# A nanobody at the strand edge of a bacterial multi-ubiquitin domain

A binder that meets an exposed β-strand faces a mixed chemical problem. Backbone and charged groups need partners to replace the water they lose, while the hydrocarbon side chains between them need a close-fitting cover. The site on this target, a bacterial multi-ubiquitin domain-containing protein, combined strand residues with acidic loops and so posed both demands. All structures and binding outcomes here were computed, not measured.

Target sequence: MEREKDQQHDDHGKENVTITIDDNPWTVHRGHHTVAELKTLAGVPLAYDLDRVIDGKFEPLPDDGGVTIKGGEIFISHVKDGSSS

Starting nanobody: QVQLVESGGGLVQTGDSLRLSCAASGRSLTDYITGWFRQAPGKERELVAAITGKLGFAYYADFAKGRFTISRDNAKNMLYLRMSSLKPEDTAVYYCAARKDGSLARGSGEYDYWGQGTQVTVSS

This is the structural model for those sequences.
């Protein structure tokens, strides 16, 4: 019985899906991504908040959290409310 | 760049509904984060609701959820705020505003273009 090593070859079995961040489409791998990775991908400063849009509602994501991407997710960033008006 | 002109304010009674309109010219509203702010006497200007540029998702302040609806007509380049179940504490000057940056922002200092405002007065 042959034990299979992790497959790290770039042409093997990739699942790429499209998500939206701040009205722009991005192609990412299906599966787990950190909130920080999504911010970096979209050029969103790490200091901003990132929300997921679910059923028209903004659901806050913890800065140190993650999300499992299946395709079609919509994210909107927010400037943090720590500045004076 | 974009010019914004509010209308539809007035004197109403507690419990009434009112729709505010914001006519935009010069640029399409879909190029901006757009929204409504309000300012009561002696208070800071506060966000009521905002709508994202291309996809049109609405964000609401907590006091507005369930009572106010922001909407946009891209063909007419118009932004609307439908206000229902109005209360005396909703009395304020209401402003239409636009932000060039693609990130939502709640602070008035983050918005680039402003209308002149329209007064809404809710009597008890």
């Amino acid at each position: 019985m042959e034990r299979e090593k992790d497959q790290q070859h770039d042409d093997h079995g990739k699942e790429n899906v499209t998500i939206t961040i701040d009205d722009n489409p991005w192609t990412v791998h299906r599966g787990h991504h950190t909130v920080a990775e999504l911010k970096t991908l979209a050029g969103v400063p790490l200091a901003y908040d990132l929300d997921r849009v679910i059923d028209g509602k903004f659901e806050p994501l913890p800065d140190d959290g993650g999300v499992t991407i299946k395709g079609g997710e919509i994210f909107i960033s927010h400037v943090k409310d720590g500045s004076s008006s | 760049q974009v010019q914004l002109v509010e209308s539809g304010g007035g004197l109403v009674q507690t419990g009434d509904s009112l729709r505010l309109s914001c006519a935009a010219s010069g640029r399409s509203l879909t190029d901006y984060i757009t929204g409504w702010f309000r300012q009561a006497p002696g208070k800071e200007r506060e966000l009521v609701a905002a709508i994202t540029g291309k996809l049109g998702f609405a964000y609401y302040a907590d006091f507005a959820k369930g009572r106010f609806t922001i909407s946009r007509d891209n063909a007419k380049n118009m932004l609307y705020l439908r206000m229902s179940s109005l209360k005396p504490e909703d009395t304020a000057v209401y402003y239409c505003a636009a932000r060039k940056d693609g990130s939502l922002a709640r602070g008035s200092g983050e918005y680039d273009y402003w209308g002149q405002g329209t007064q809404v007065t809710v009597s008890s």

Residues are numbered sequentially along each chain, not by an antibody scheme. In the starting model, the binder's CDR2 loop lay against target T20, D23, V53, F58, I74, I76 and H78. Its CDR3 loop ran alongside target S77 to V79, backbone to backbone, and also met Y48. Each trial made replacements in the working design, the best binder up to that point.

## 1. R106→P

After R106→P, the binder showed a large loss in predicted affinity. This CDR3 arginine had hydrogen-bonded to target H78, and the variant could not be placed reliably. Proline cannot donate that bond and also restricts the backbone, so either effect may have mattered. The starting nanobody remained the working design.

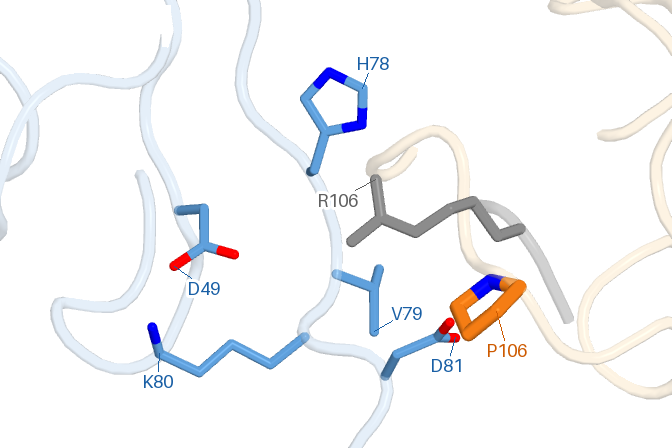
R106→P overlaid on the earlier pose near target H78 and D81, with the old side chain gray, the new one orange and target residues blue. In every panel, a dashed line is a polar contact in that particular model; a bond that most other predictions lack is treated as absent in the text.

## 2. F57→I

With F57→I, the binder was predicted to hold the target more firmly. In CDR2, phenylalanine had rested against target V53 and I74; isoleucine kept V53 and exchanged I74 for F58. The compact, branched side chain probably fitted this hydrophobic patch better than a flat ring. It entered the working design.

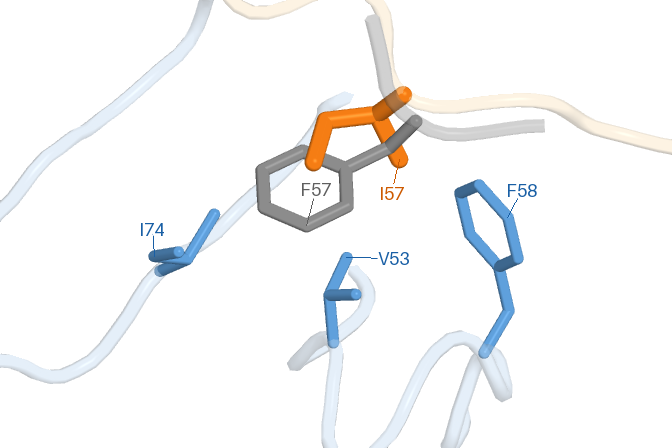
F57→I among target V53, F58 and I74.

## 3. A58→W/Y59→Q/D101→L

For this binder, A58→W/Y59→Q/D101→L severely hindered predicted binding, and no dependable complex emerged. Binder Y59 had covered target F58 and H78, whereas binder A58 and D101 had only grazed the surface. Loss of the tyrosine ring or crowding by tryptophan could have been responsible. The set was discarded.

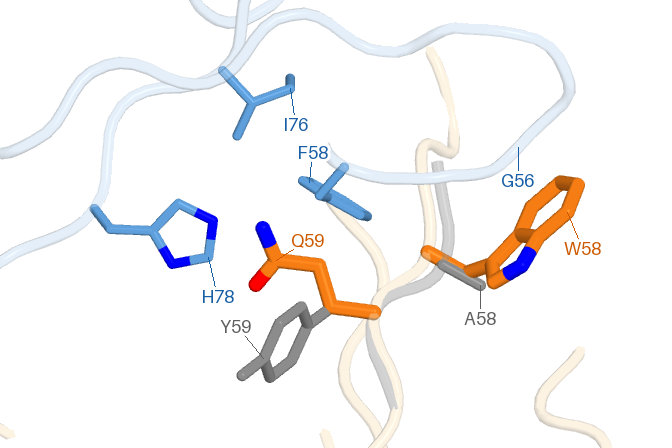
A58→W/Y59→Q overlaid on the earlier pose near target G56, F58 and H78.

## 4. K54→N/G102→H/S103→Y

With K54→N/G102→H/S103→Y, the modelled complex seemed more loosely bound. In CDR3, S103 had hydrogen-bonded to target S77; tyrosine reached instead toward target D22, G43, V44 and P45, keeping Y48. Binder N54 retained target D23 but lost N24, and H102 stayed peripheral.

Binder R106 gained a salt bridge to target D51, but Y59 and A105 lost their contacts with target H78 and V79. The new contacts apparently did not repay those lost along the strand, and the set was dropped.

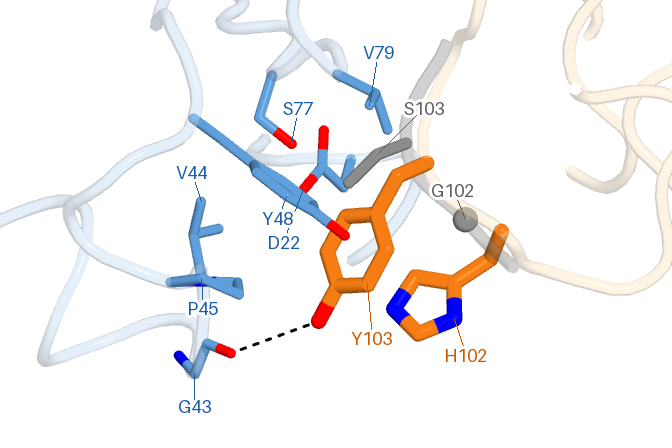
G102→H/S103→Y near target D22, G43, V44, P45, Y48 and S77.

## 5. Y59→E/S108→P/G109→D

The variant carrying Y59→E/S108→P/G109→D was predicted to bind more strongly than the working design. Glutamate in CDR2 kept the tyrosine's contact with target F58 and formed a hydrogen bond to target H78. Its methylenes could lie against one ring while its carboxylate engaged the other, a plausible source of the gain. The CDR3 replacements made no lasting target contact but may have shaped the loop. All three were carried forward.

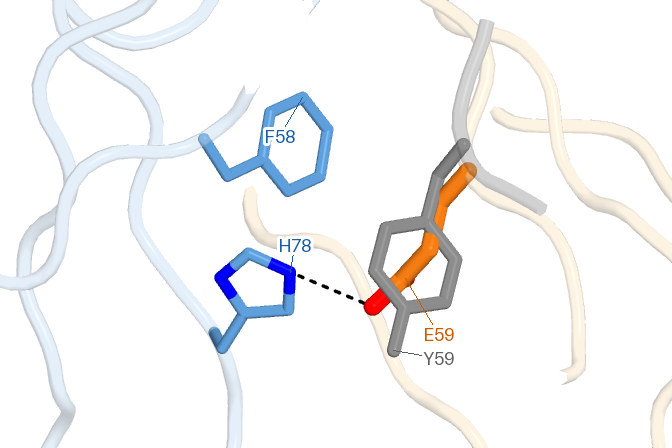
Y59→E beside target F58 and H78.

## 6. T30→S/K100→P/D101→S

Introduced into the working design, T30→S/K100→P/D101→S boosted predicted binding. None of these positions, in CDR1 and CDR3, touched the target steadily before or after, although binder S103 gained contact with target H78. Proline may have steadied CDR3, but the contacts did not establish a cause. The whole set was retained.

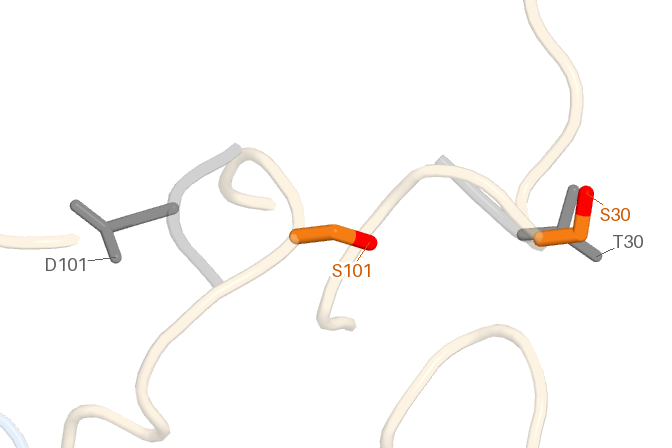
T30→S/D101→S, with no target residue close enough to be drawn.

## 7. R99→E/L104→M/E110→L

After R99→E/L104→M/E110→L, predicted affinity fell sharply. Binder L104 had contacted target F58, I76 and H78 while its backbone paired with S77 and V79. Methionine kept the pairing but lost F58, and binder S103 lost target H78. Binder L110 settled against target V79, from which E99 withdrew. Leucine's forked tip may have filled the site better, though the charge changes could also have contributed. None was kept.

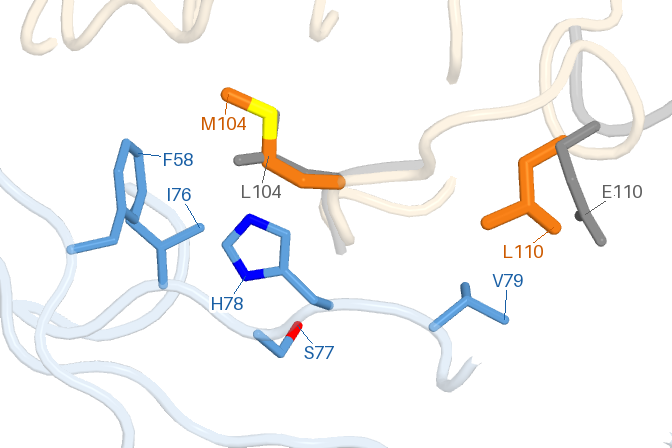
L104→M/E110→L near target F58, I76, H78 and V79.

## 8. L55→F/I57→L/R106→D

With L55→F/I57→L/R106→D, the binder was predicted to hold the target far less firmly, and its placement became uncertain. Binder L55 had lain against target T20, D23 and I74, and I57 against V53 and F58. Binder R106 by now formed a salt bridge with target D81 as well as its bond to H78. Aspartate would face a like charge there, although the reshaped CDR2 may have shared the blame. The working design stood.

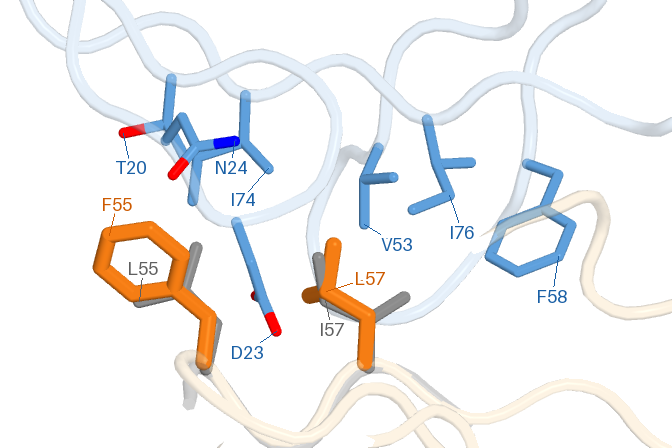
L55→F/I57→L overlaid on the earlier pose near target T20, D23, V53, F58 and I74.

## 9. L55→I/S103→P/R106→K

The replacements L55→I/S103→P/R106→K hindered predicted binding. Binder P103 preserved the serine's packing but had no hydroxyl for target S77, and K106 engaged neither target H78 nor D81. Binder I55 kept its backbone bond to target D23 but no longer nestled against it, while I57 gained target I74. The missing polar bonds offered the likeliest explanation, and the set was not adopted.

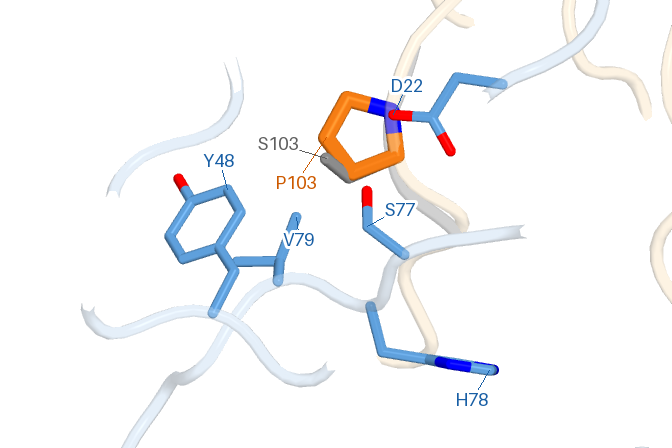
S103→P near target Y48, S77 and H78.

## 10. R99→F/R106→K/E110→Q

With R99→F/R106→K/E110→Q, the modelled complex seemed much more loosely bound. Binder K106 only brushed target H78 and made no salt bridge, suggesting that positive charge could not substitute for arginine's reach and broad guanidinium group. Binder Q110 met target V79, but F99 found no partner. Binder S103 gained a bond to target D22 while losing H78, and L55 lost target I74. The set was discarded.

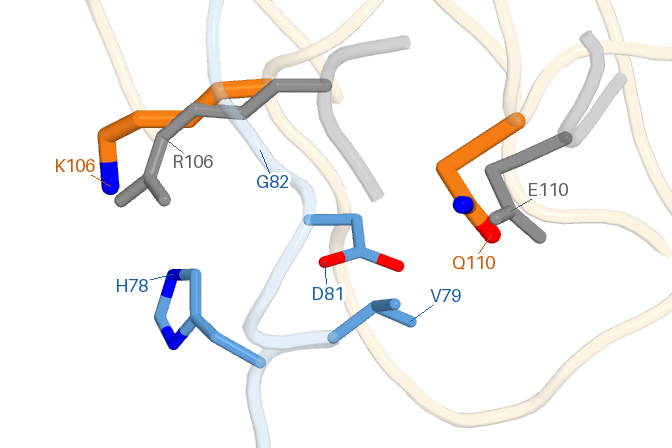
R106→K/E110→Q near target H78, V79 and D81.

## 11. R99→G/A105→W/R106→P

The R99→G/A105→W/R106→P variant was predicted to bind far more weakly and had no well-defined position on the target. It removed the arginine's bonds to target H78 and D81 and put a bulky indole where alanine had met target V79. Since R106→P alone had been similarly disruptive, little could be inferred about the other replacements. None was carried forward.

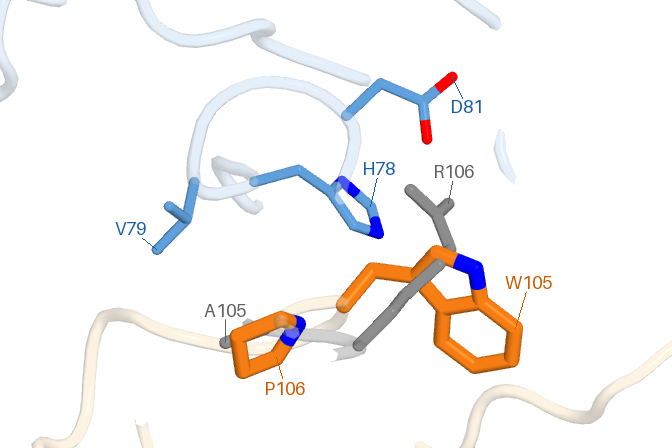
A105→W/R106→P overlaid on the earlier pose near target H78, V79 and D81.

## 12. S103→G/R106→N/E110→Y

Swapped into the working design, S103→G/R106→N/E110→Y greatly impaired predicted binding. Glycine gave up the serine's hydrogen bond and close packing, and the short, neutral asparagine merely skirted target D81. Binder Y110 lay against target V79, but that contact apparently could not offset the weakening of both CDR3 anchors. The working design was unchanged.

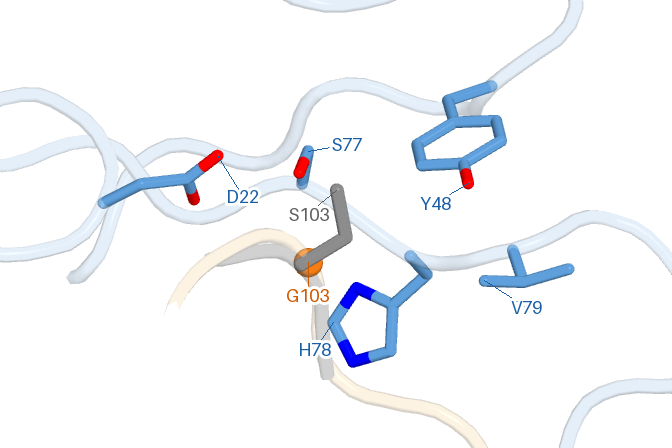
S103→G near target D22, Y48, S77 and H78.

## 13. A58→T/E59→Y/G102→F

After A58→T/E59→Y/G102→F, the binder showed a steep drop in predicted affinity. The restored tyrosine touched target F58 without bonding to H78, and binder T58 remained marginal. Binder F102 and R106 gained packing against target D22 and D81 respectively, while L55 lost target I74 and S103 lost H78. The result was consistent with a useful glutamate at binder position 59, without isolating it. The set was dropped.

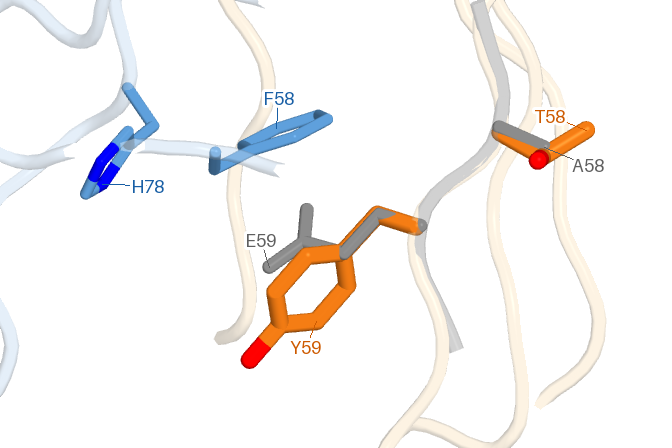
A58→T/E59→Y near target F58 and H78.

## 14. S103→N

With S103→N, the binder's predicted hold on the target was much weaker. Asparagine still touched target Y48 and S77 but lost the hydrogen bond to S77 and the contact with H78. Binder L104 lost its backbone bond to target V79, A105 lost contact with that valine, and CDR2 contacts shifted. Even a modestly larger polar group seemed to pry the loop from the strand, so serine stayed.

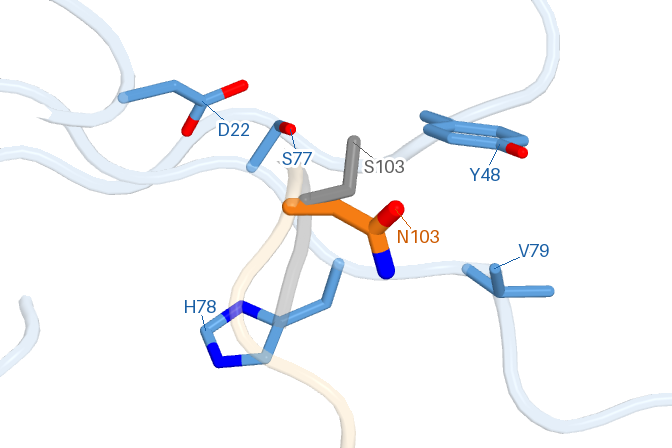
S103→N near target Y48, S77, H78 and V79.

## 15. S103→R

For this binder, S103→R strongly hindered predicted binding. Arginine lay against target D22 and Y48, with no salt bridge, and left S77 and H78. Binder L104 lost its backbone pairing with target S77 and V79 and its contact with H78. Although T52 gained contact with target D23, the long side chain had apparently displaced CDR3. Serine was again retained.

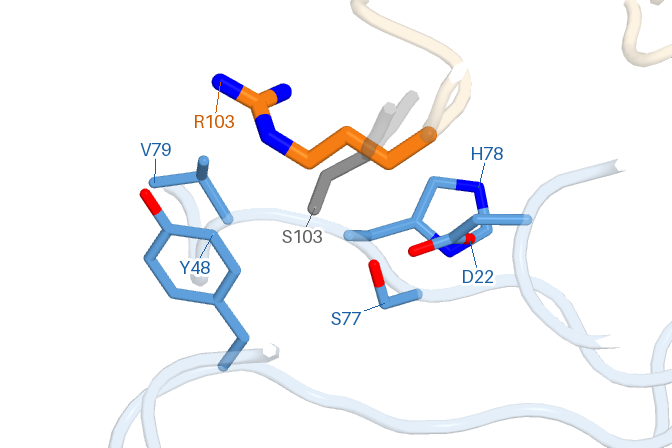
S103→R near target D22, Y48, S77 and V79.

## 16. G102→N/S103→Y/E110→I

With G102→N/S103→Y/E110→I, the complex was predicted to be far looser, and no trustworthy arrangement was found. Binder G102 and E110 had been at the fringe of the interface, near target D22 and V79. Losing the serine's bond to target S77 was thus the leading suspect, though tyrosine had been less damaging among other replacements in trial 4. The set was discarded.

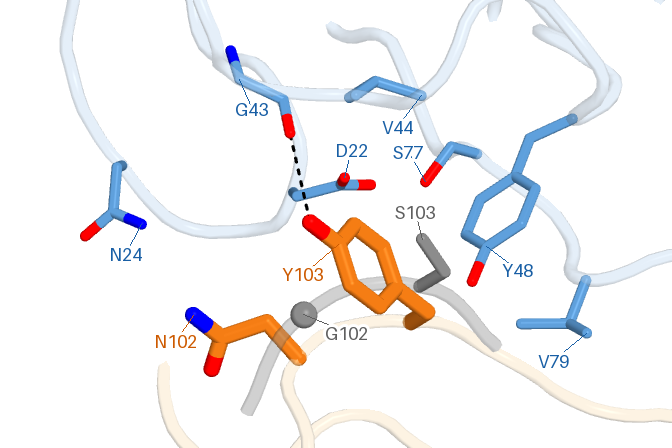
G102→N/S103→Y near target D22, Y48 and S77.

## 17. T52→I

The T52→I variant was predicted to bind much more weakly than the working design. This CDR2 threonine had hydrogen-bonded to target D23; isoleucine, also β-branched but lacking a hydroxyl, touched target D22 and I76 instead. Binder G53 lost its backbone bond to D23, and L55 and I57 lost target I74 and V53 respectively. The hydroxyl probably helped seat the whole turn, and threonine was kept.

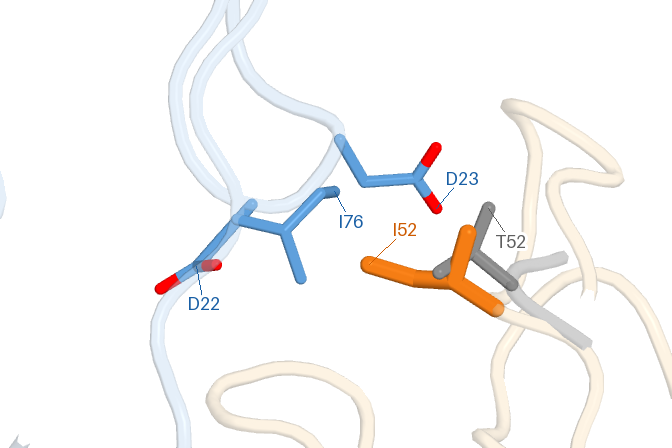
T52→I near target D22, D23 and I76.

## 18. R99→G/G102→D/S103→R

Introduced together, R99→G/G102→D/S103→R severely impaired predicted binding. Binder D102 and R103 only skimmed the target, and G99 made no steady contact. Binder E59 lost its bond to target H78, while L104 lost its backbone bond to V79 and A105 its packing there. The disruption resembled that from S103→R alone, and the set was dropped.

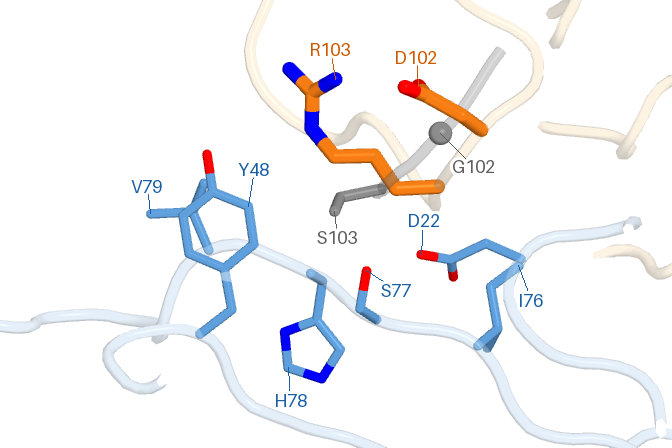
G102→D/S103→R near target D22, Y48, S77 and V79.

## 19. L55→M/E59→S/L104→I

After L55→M/E59→S/L104→I, the binder showed a loss in predicted affinity. Binder M55 reproduced the leucine's contacts, but S59 did not bond to target H78, presumably being too short. Binder I104 kept the backbone pairing yet, like methionine earlier, lost target F58. Either loss could have explained the result, and the set was not adopted.

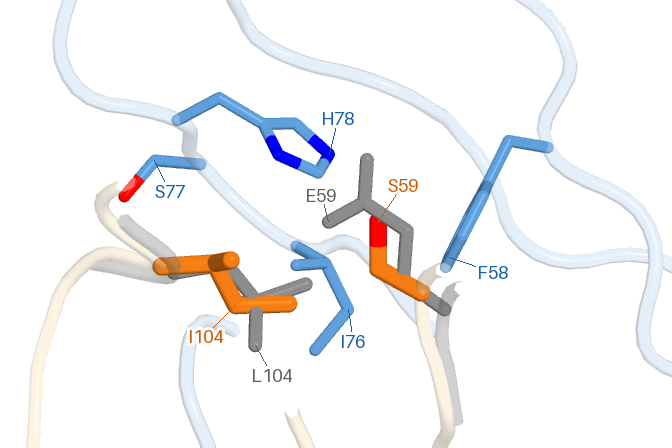
E59→S/L104→I near target F58, I76 and H78.

## What the predictions favored

The best design came from trial 6 and carried T30→S/F57→I/Y59→E/K100→P/D101→S/S108→P/G109→D. Its interface was modelled with confidence, and its predicted binding was far stronger than that of the starting nanobody.

Final nanobody: QVQLVESGGGLVQTGDSLRLSCAASGRSLSDYITGWFRQAPGKERELVAAITGKLGIAEYADFAKGRFTISRDNAKNMLYLRMSSLKPEDTAVYYCAARPSGSLARGPDEYDYWGQGTQVTVSS

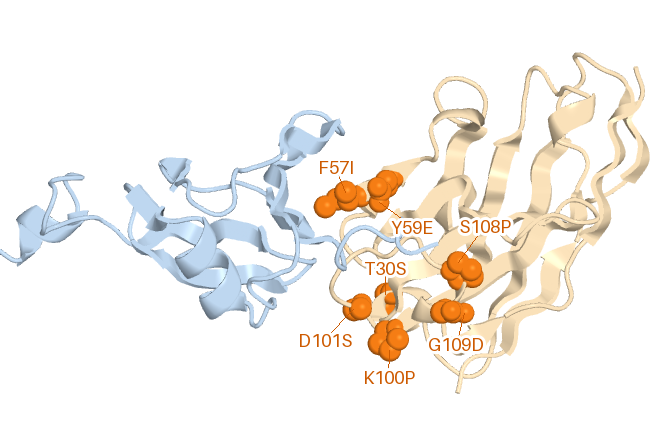
The final complex, with the target pale blue, the binder pale orange and side chains that differ from the start as orange spheres.

In CDR2, the predictions favored a hydroxyl at binder position 52, which joined the backbone of residues 53 to 55 in bonding to target D23. Beside this polar cluster they favored aliphatic side chains: L55 against target T20 and I74, and I57 against V53 and F58. The best design also had glutamate at 59, long enough to touch target F58 and bond to H78.

In CDR3, they favored a small serine at 103 bonding to target S77, and leucine at 104 reaching F58 while its backbone paired with the strand. Binder A105 covered target V79, and arginine at 106 spanned H78 and D81. The preferences at 55, 59 and 104 rested only on combined replacements.

The changes to avoid were a hydrocarbon in place of the hydroxyl at 52, a larger side chain or loss of the hydroxyl at 103, and removal of the arginine at 106, even for lysine. Extra contacts at the rim never made up, in these predictions, for lost hydrogen bonds at target D23 or along S77 to V79.